Designing a nanobody against a DUF982 domain-containing protein

The target, from Alphaproteobacteria and possibly a single domain of the full protein: MAEHAIHPPIHLVTHPDEPIRSLEAAAKVIRRHAGELPRPQRAGLLQQLKHASTLQEAEAAGNAFRAWAEAQGLLLVPPEDGKRA

The starting nanobody (VHH): QVQLVESGGGLVQPGGSLRLSCAASGSTSTYNLMGWYRQAPGKQRELVAHILSTGLTGYADSVKGRFTISRDNAKNTVYLQMNSLKPEDTAVYYCNERQFTRLGNGRTYTPVNTSWGQGTQVTVSS

Modelled complex:
Amino acid sequence: MAEHAIHPPIHLVTHPDEPIRSLEAAAKVIRRHAGELPRPQRAGLLQQLKHASTLQEAEAAGNAFRAWAEAQGLLLVPPEDGKRA
Amino acid sequence: QVQLVESGGGLVQPGGSLRLSCAASGSTSTYNLMGWYRQAPGKQRELVAHILSTGLTGYADSVKGRFTISRDNAKNTVYLQMNSLKPEDTAVYYCNERQFTRLGNGRTYTPVNTSWGQGTQVTVSS
């Protein structure tokens, strides 16, 4: 279960130099930002990220995290596919 | 050109409190991330807390429950209330602002600028 990656990586304004590449990294983002307010969907998302055990669950958790980030206004433009710069 | 001016540092005993302020002046976007980083001698600069112009806050694990970040958008100023201070909190604290602009799709952002303050010393010793 530690091998569940987020693909493509998610770029966030709060992590401009460190794209989010795993459910573990996503959970750390949620924990960093979850501590002050009522715990509805944020608490559920954290548990989903933490307890994903199948590939289907991991994909759903990654998609839920991306939706959360979009709703919070956090999505940064990912690096363009110009690896052959 | 954005300039960041920090204030509020000083010497305090363990268990004490300090409040840092960082006032931003100059042209400032309506969408930015402001925050505090700290660097102790011989260590890498680390995030302490940040706050987005939308009000979303984030904290390092080492300061959760003890530090509170807030902002006054009308004054373009960010505050860090530091309670229950420990010797381990001793560092130079730097204010940071990152500006972003919203892209035409309305859902994503791209970075514009990053600014740092000069730093303010916080020393916690008995």

The site combined target helices (R31 to H33, E36, W68, Q72) with target loops (V13, T14, P16, D17, G73 to V77). The binder's CDR2 initially lay near target R32, H33 and E36, while CDR1 and CDR3 mainly met the loops. Numbering is sequential along each chain rather than by an antibody scheme, and residues belong to the binder unless marked as the target's. All structures and binding effects here were computed, and none is an experimental finding.

1. The R98F+R107K change seemed to hurt predicted binding. In the starting design, the first parent sequence, R98 rested on target P16 and R107 formed a salt bridge with target E70. The variant could not be placed reliably, so the cause remained unclear, and the parent stayed.

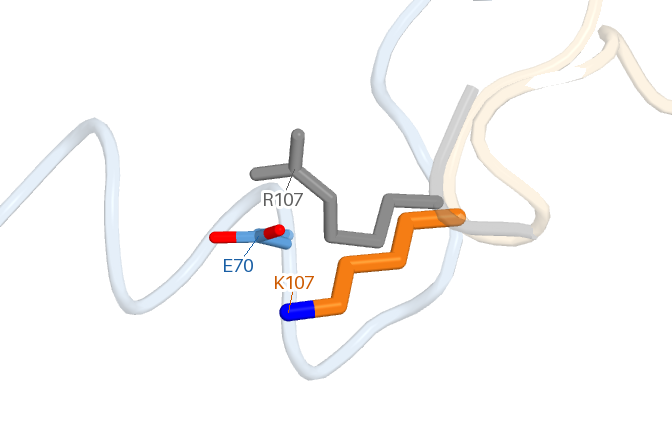
R107K beside target E70, with the variant overlaid on the parent's pose, the old side chain gray, the new one orange and the target blue. Here and below, any dashes link polar atoms that lie close in one sampled model; the text goes by what most predictions agree on, which may be fewer bonds.

2. What L56F+T110R produced was much tighter predicted binding. L56 had touched target H33 and L74, whereas F56 also reached target E36, W68 and Q72. R110 settled against target V77, which threonine had only grazed, and R98 gained a salt bridge to target D17. The larger ring plausibly filled the space between the helices better, although neither replacement was tested alone. This became the parent sequence.

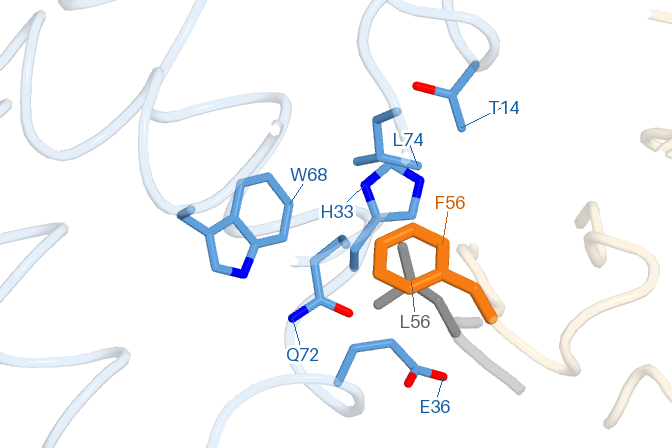
L56F among target T14, H33, E36, W68, Q72 and L74.

3. When L33A+T57I was applied, binding was predicted to weaken sharply. A33 lost leucine's faint contact with target V13 and T14. I57 exchanged threonine's hydrogen bonds to target E36 for backbone bonds to target A34 and G35, and the H50 hydrogen bond to target H33 disappeared. The T57 hydroxyl, a natural partner for a carboxylate, may have been missed.

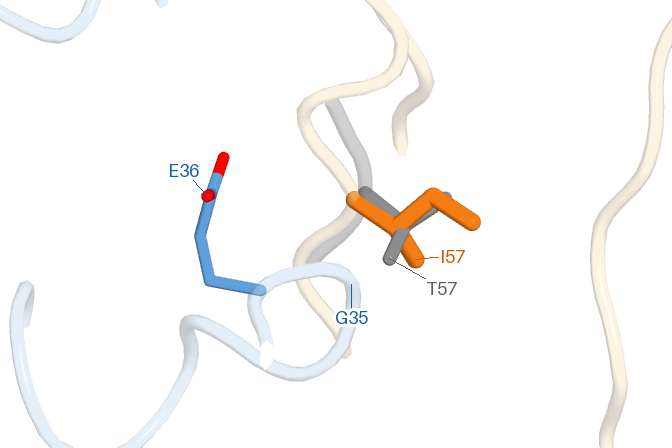
T57I near target G35 and E36.

4. In the F100R+Y109H variant, modelled binding was far weaker than in the parent sequence. F100 had covered target V13 and L76, while Y109 lay against target V13 and G73 and paired its backbone with target L75 and V77. No dependable pose emerged, but a charge and a smaller polar ring probably suited this greasy patch poorly.

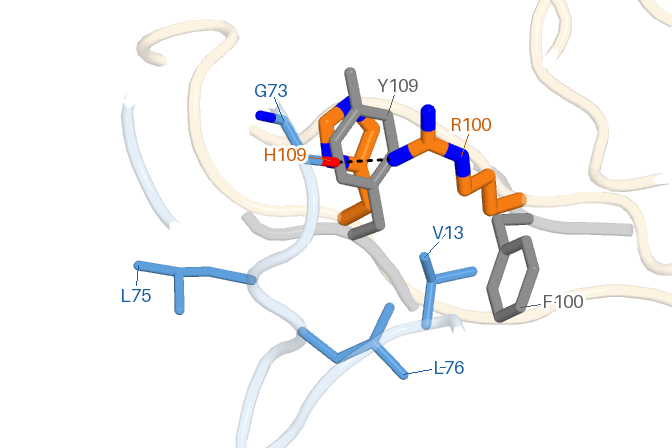
F100R+Y109H with target V13, G73, L75 and L76.

5. The F56L+F100I change appeared to hurt predicted binding badly. L56 kept target H33 and E36 but fell short of target W68, Q72 and L74, and I100 kept target V13 but lost target L76. Both aliphatic side chains apparently lacked the reach of the rings.

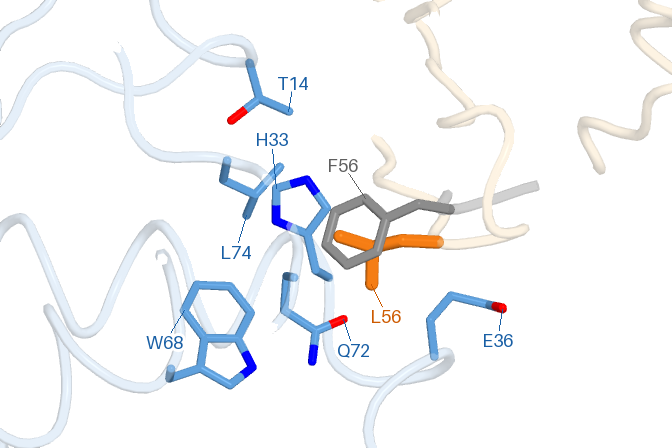
F56L among target T14, H33, E36, W68, Q72 and L74.

6. R98Y+P111Y produced tighter computed binding. Y98 stayed on target P16 and replaced the salt bridge to target D17 with a hydrogen bond. Y111 only brushed target L76, where proline had packed, and L33 regained contact with target T14. Tyrosine at 98 may have suited the site by offering a ring to proline and a hydroxyl to aspartate, though its share was not isolated. Both replacements entered the parent sequence.

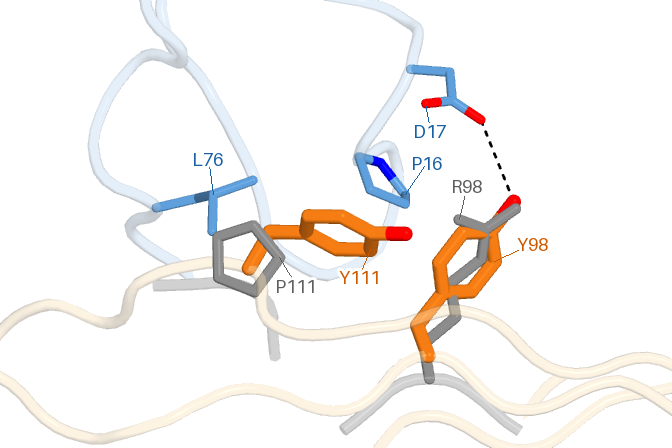
R98Y+P111Y with target P16, D17 and L76.

7. With Y31L+Y98L applied, binding was expected to weaken greatly. L31 still met target V13 but lost the hydrogen bond to the target G73 backbone. L98 touched target P16 and R84 but could not bond to target D17. The whole pose shifted, suggesting that one or both tyrosines had helped to position the binder.

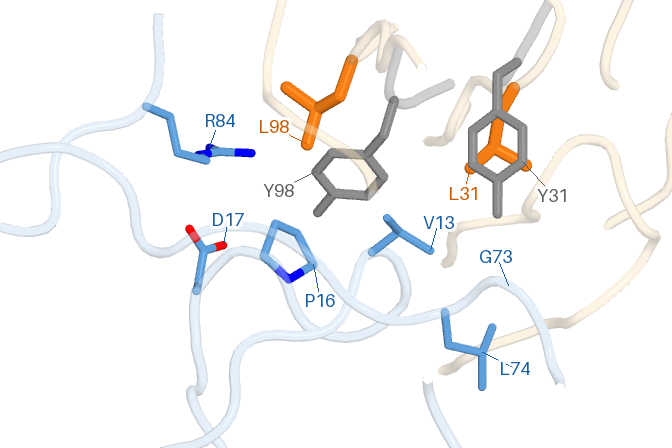
Y31L+Y98L with target V13, P16, D17, G73 and R84.

8. In the T57L+Y59W variant, predicted binding was weaker than in the parent sequence. W59 preserved the backbone hydrogen bond with target R32, but L57 lost the bonds to target E36. Framework residues L47 and K64 also let go of target R32 and R31, respectively. As in step 3, removing the threonine hydroxyl was a plausible cost.

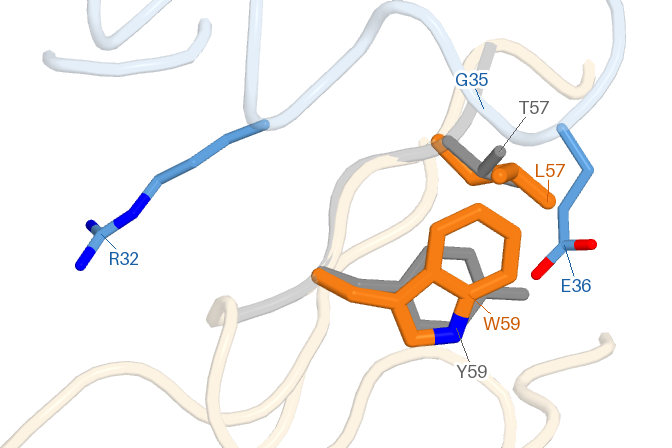
T57L+Y59W near target R32, G35 and E36.

9. The Y31F+Y111L change seemed to do little to predicted binding. F31 stayed on target V13 without the hydrogen bond to target G73, and L111 met target P16 where tyrosine had skimmed target L76. Unless the replacements offset each other, the Y31 hydroxyl was dispensable. The parent sequence was retained.

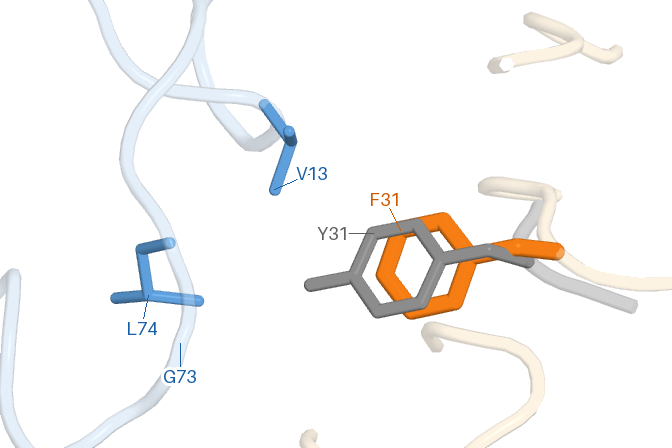
Y31F beside target V13, G73 and L74.

10. What F56Y+F100L produced was far weaker predicted binding. In the parent, F56 nestled among target T14, H33, E36, W68, Q72 and L74, and F100 spanned target V13 and L76. Without a trustworthy pose, a poorly accommodated hydroxyl at 56 and reduced coverage at 100 remained conjectures.

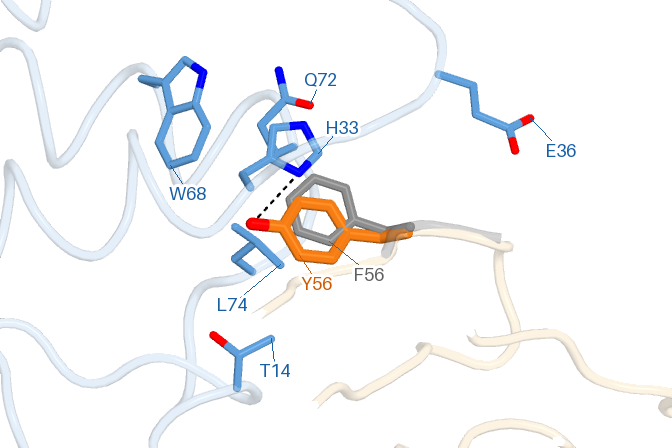
F56Y among target T14, H33, E36, W68, Q72 and L74.

11. When F56M+F100W was applied, modelled binding weakened markedly. M56 held target H33, Q72 and L74 but lost target T14, E36 and W68. W100 added target P16 to the old contacts, while L103 left target V77. Flexible methionine may have filled the pocket less well, or bulky tryptophan may have disturbed CDR3.

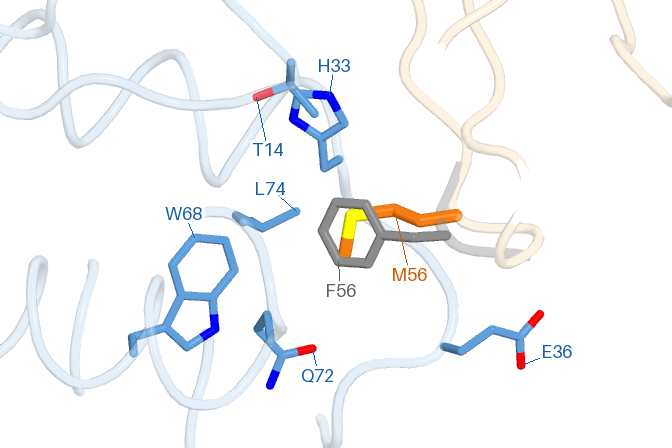
F56M among target T14, H33, E36, W68, Q72 and L74.

12. In the H50Q+F56T variant, computed binding fell far below that of the parent sequence. H50 had touched target T14 and hydrogen-bonded to target H33, both also neighbours of F56. The new pose was uncertain, but removing both rings probably left this region poorly covered.

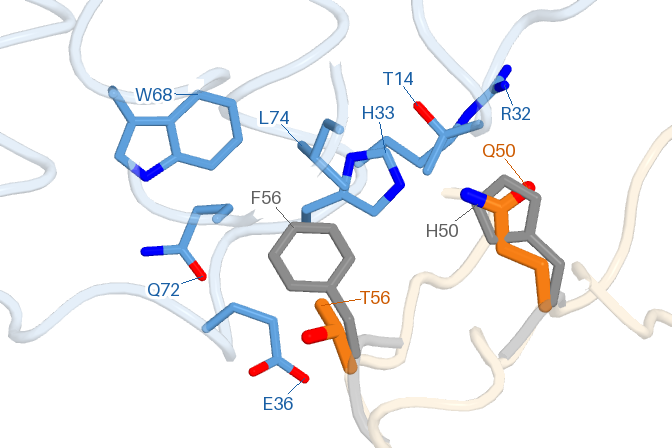
H50Q+F56T overlaid on the parent's pose, with target T14, H33, E36, W68 and L74.

13. The G58S+Y59L change seemed to hurt predicted binding severely. S58, like glycine, made only glancing contact, while L59 lost the backbone hydrogen bond with target R32. L47 and H50 lost contacts too. Since leucine has the same backbone groups as tyrosine, the pair may have altered how this stretch sat against the helix.

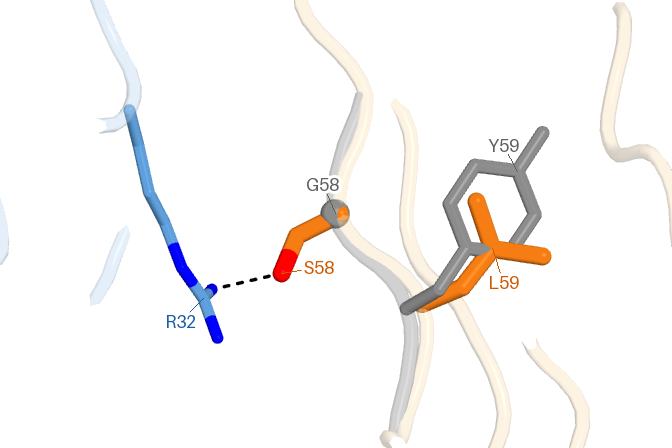
G58S+Y59L near target R32, with the parent overlaid on the new pose.

14. L52F+Y111I produced much weaker modelled binding. F52 lay on target V13 as leucine had, and I111 met target P16 and L76 more fully than tyrosine. The contacts did not explain the decline.

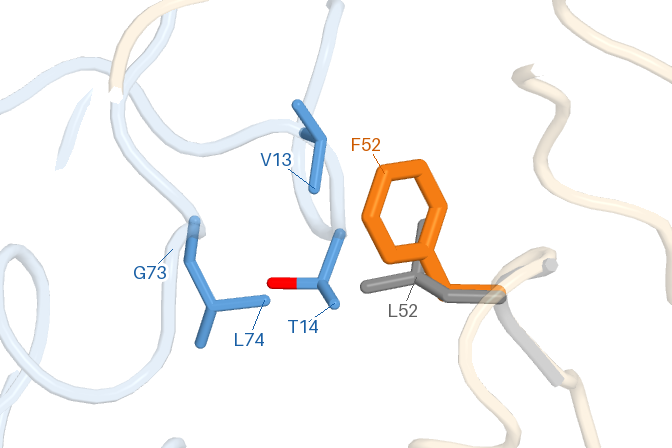
L52F beside target V13, T14, G73 and L74.

15. With G55I+Y98F applied, binding was predicted to weaken substantially. I55 pressed on target E36, which glycine had scarcely reached, and neighbouring F56 lost target W68. F98 touched target P16 and R84 but had no hydroxyl for target D17. Crowding in CDR2, the missing hydrogen bond or both could have been responsible.

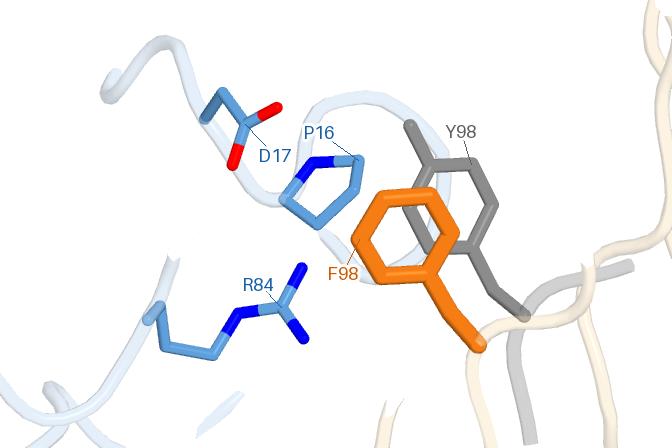
Y98F with target P16, D17 and R84.

16. In the L33D+G55A variant, expected binding was far weaker than in the parent sequence. L33 had rested on target T14, and G55 had lain at the edge of target E36. No reliable pose was found, but burying a carboxylate or restricting a flexible glycine could each have been costly.

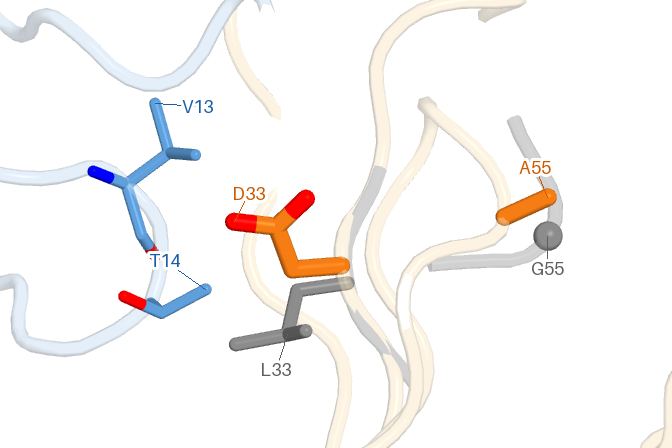
L33D+G55A overlaid on the parent's pose, with target V13 and T14.

17. The Y31L+N105G change appeared to hurt predicted binding greatly. Position 105 made no lasting contact before or after. L31 kept target V13 but lost the bond to target G73, and Y59 lost its backbone bond with target R32. Read alongside steps 7 and 9, this suggested that the ring at 31 mattered more than its hydroxyl, although glycine might also have loosened CDR3.

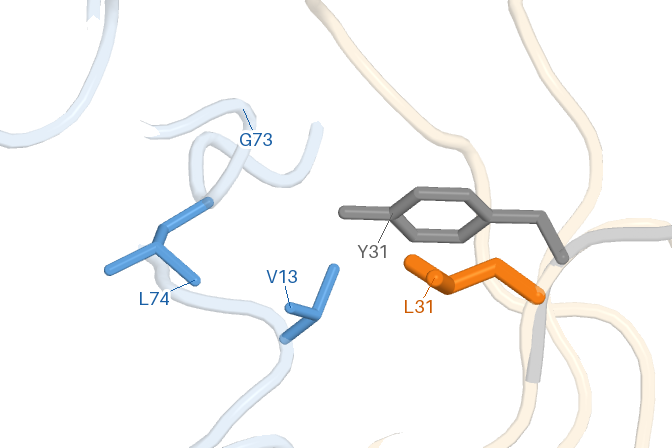
Y31L beside target V13, G73 and L74.

18. What F56Y+G58W produced was much weaker computed binding. Y56 lost phenylalanine's contacts with target T14, W68 and Q72. W58 packed against target H15, R32 and H33, where glycine had offered little, but H50 lost its hydrogen bond to target H33. The added bulk may have unseated CDR2.

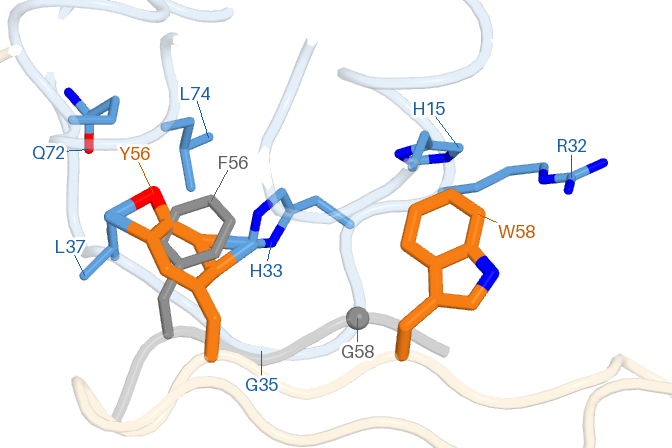
F56Y+G58W with target H15, R32, H33, Q72 and L74.

The best design came from step 6 and carried L56F+R98Y+T110R+P111Y, with far better predicted binding than the start and a confidently modelled interface: QVQLVESGGGLVQPGGSLRLSCAASGSTSTYNLMGWYRQAPGKQRELVAHILSTGFTGYADSVKGRFTISRDNAKNTVYLQMNSLKPEDTAVYYCNEYQFTRLGNGRTYRYVNTSWGQGTQVTVSS

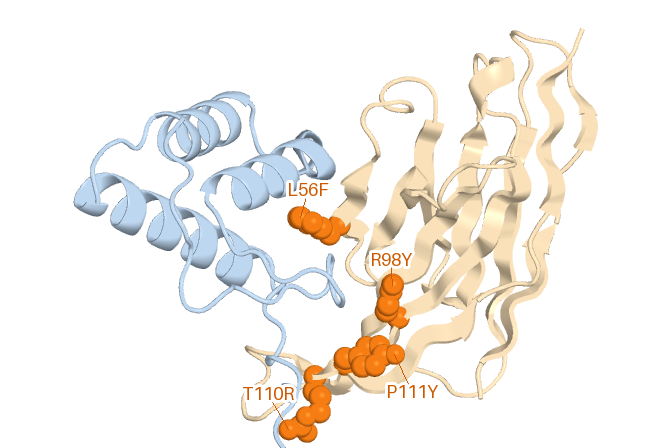
The final complex, with the target pale blue, the binder pale orange and the side chains that differ from the start as orange spheres.

Because replacements came in pairs, preferences at single positions were inferences. In CDR2, the predictions favored phenylalanine at 56, among target H33, W68, Q72 and L74, supported by hydrogen bonds from H50 to target H33, T57 to target E36 and the Y59 backbone to target R32. Against the loops, they favored an aromatic ring at 31 on target V13, leucine at 33 on target T14, phenylalanine at 100 across target V13 and L76, and tyrosine at 98 for target P16 and D17, with the Y109 backbone paired to target L75 and V77. They disfavored variants that replaced either phenylalanine, removed the hydroxyl at 57 or 98, put a charge at 33 or 100, or enlarged L52, G55 or G58.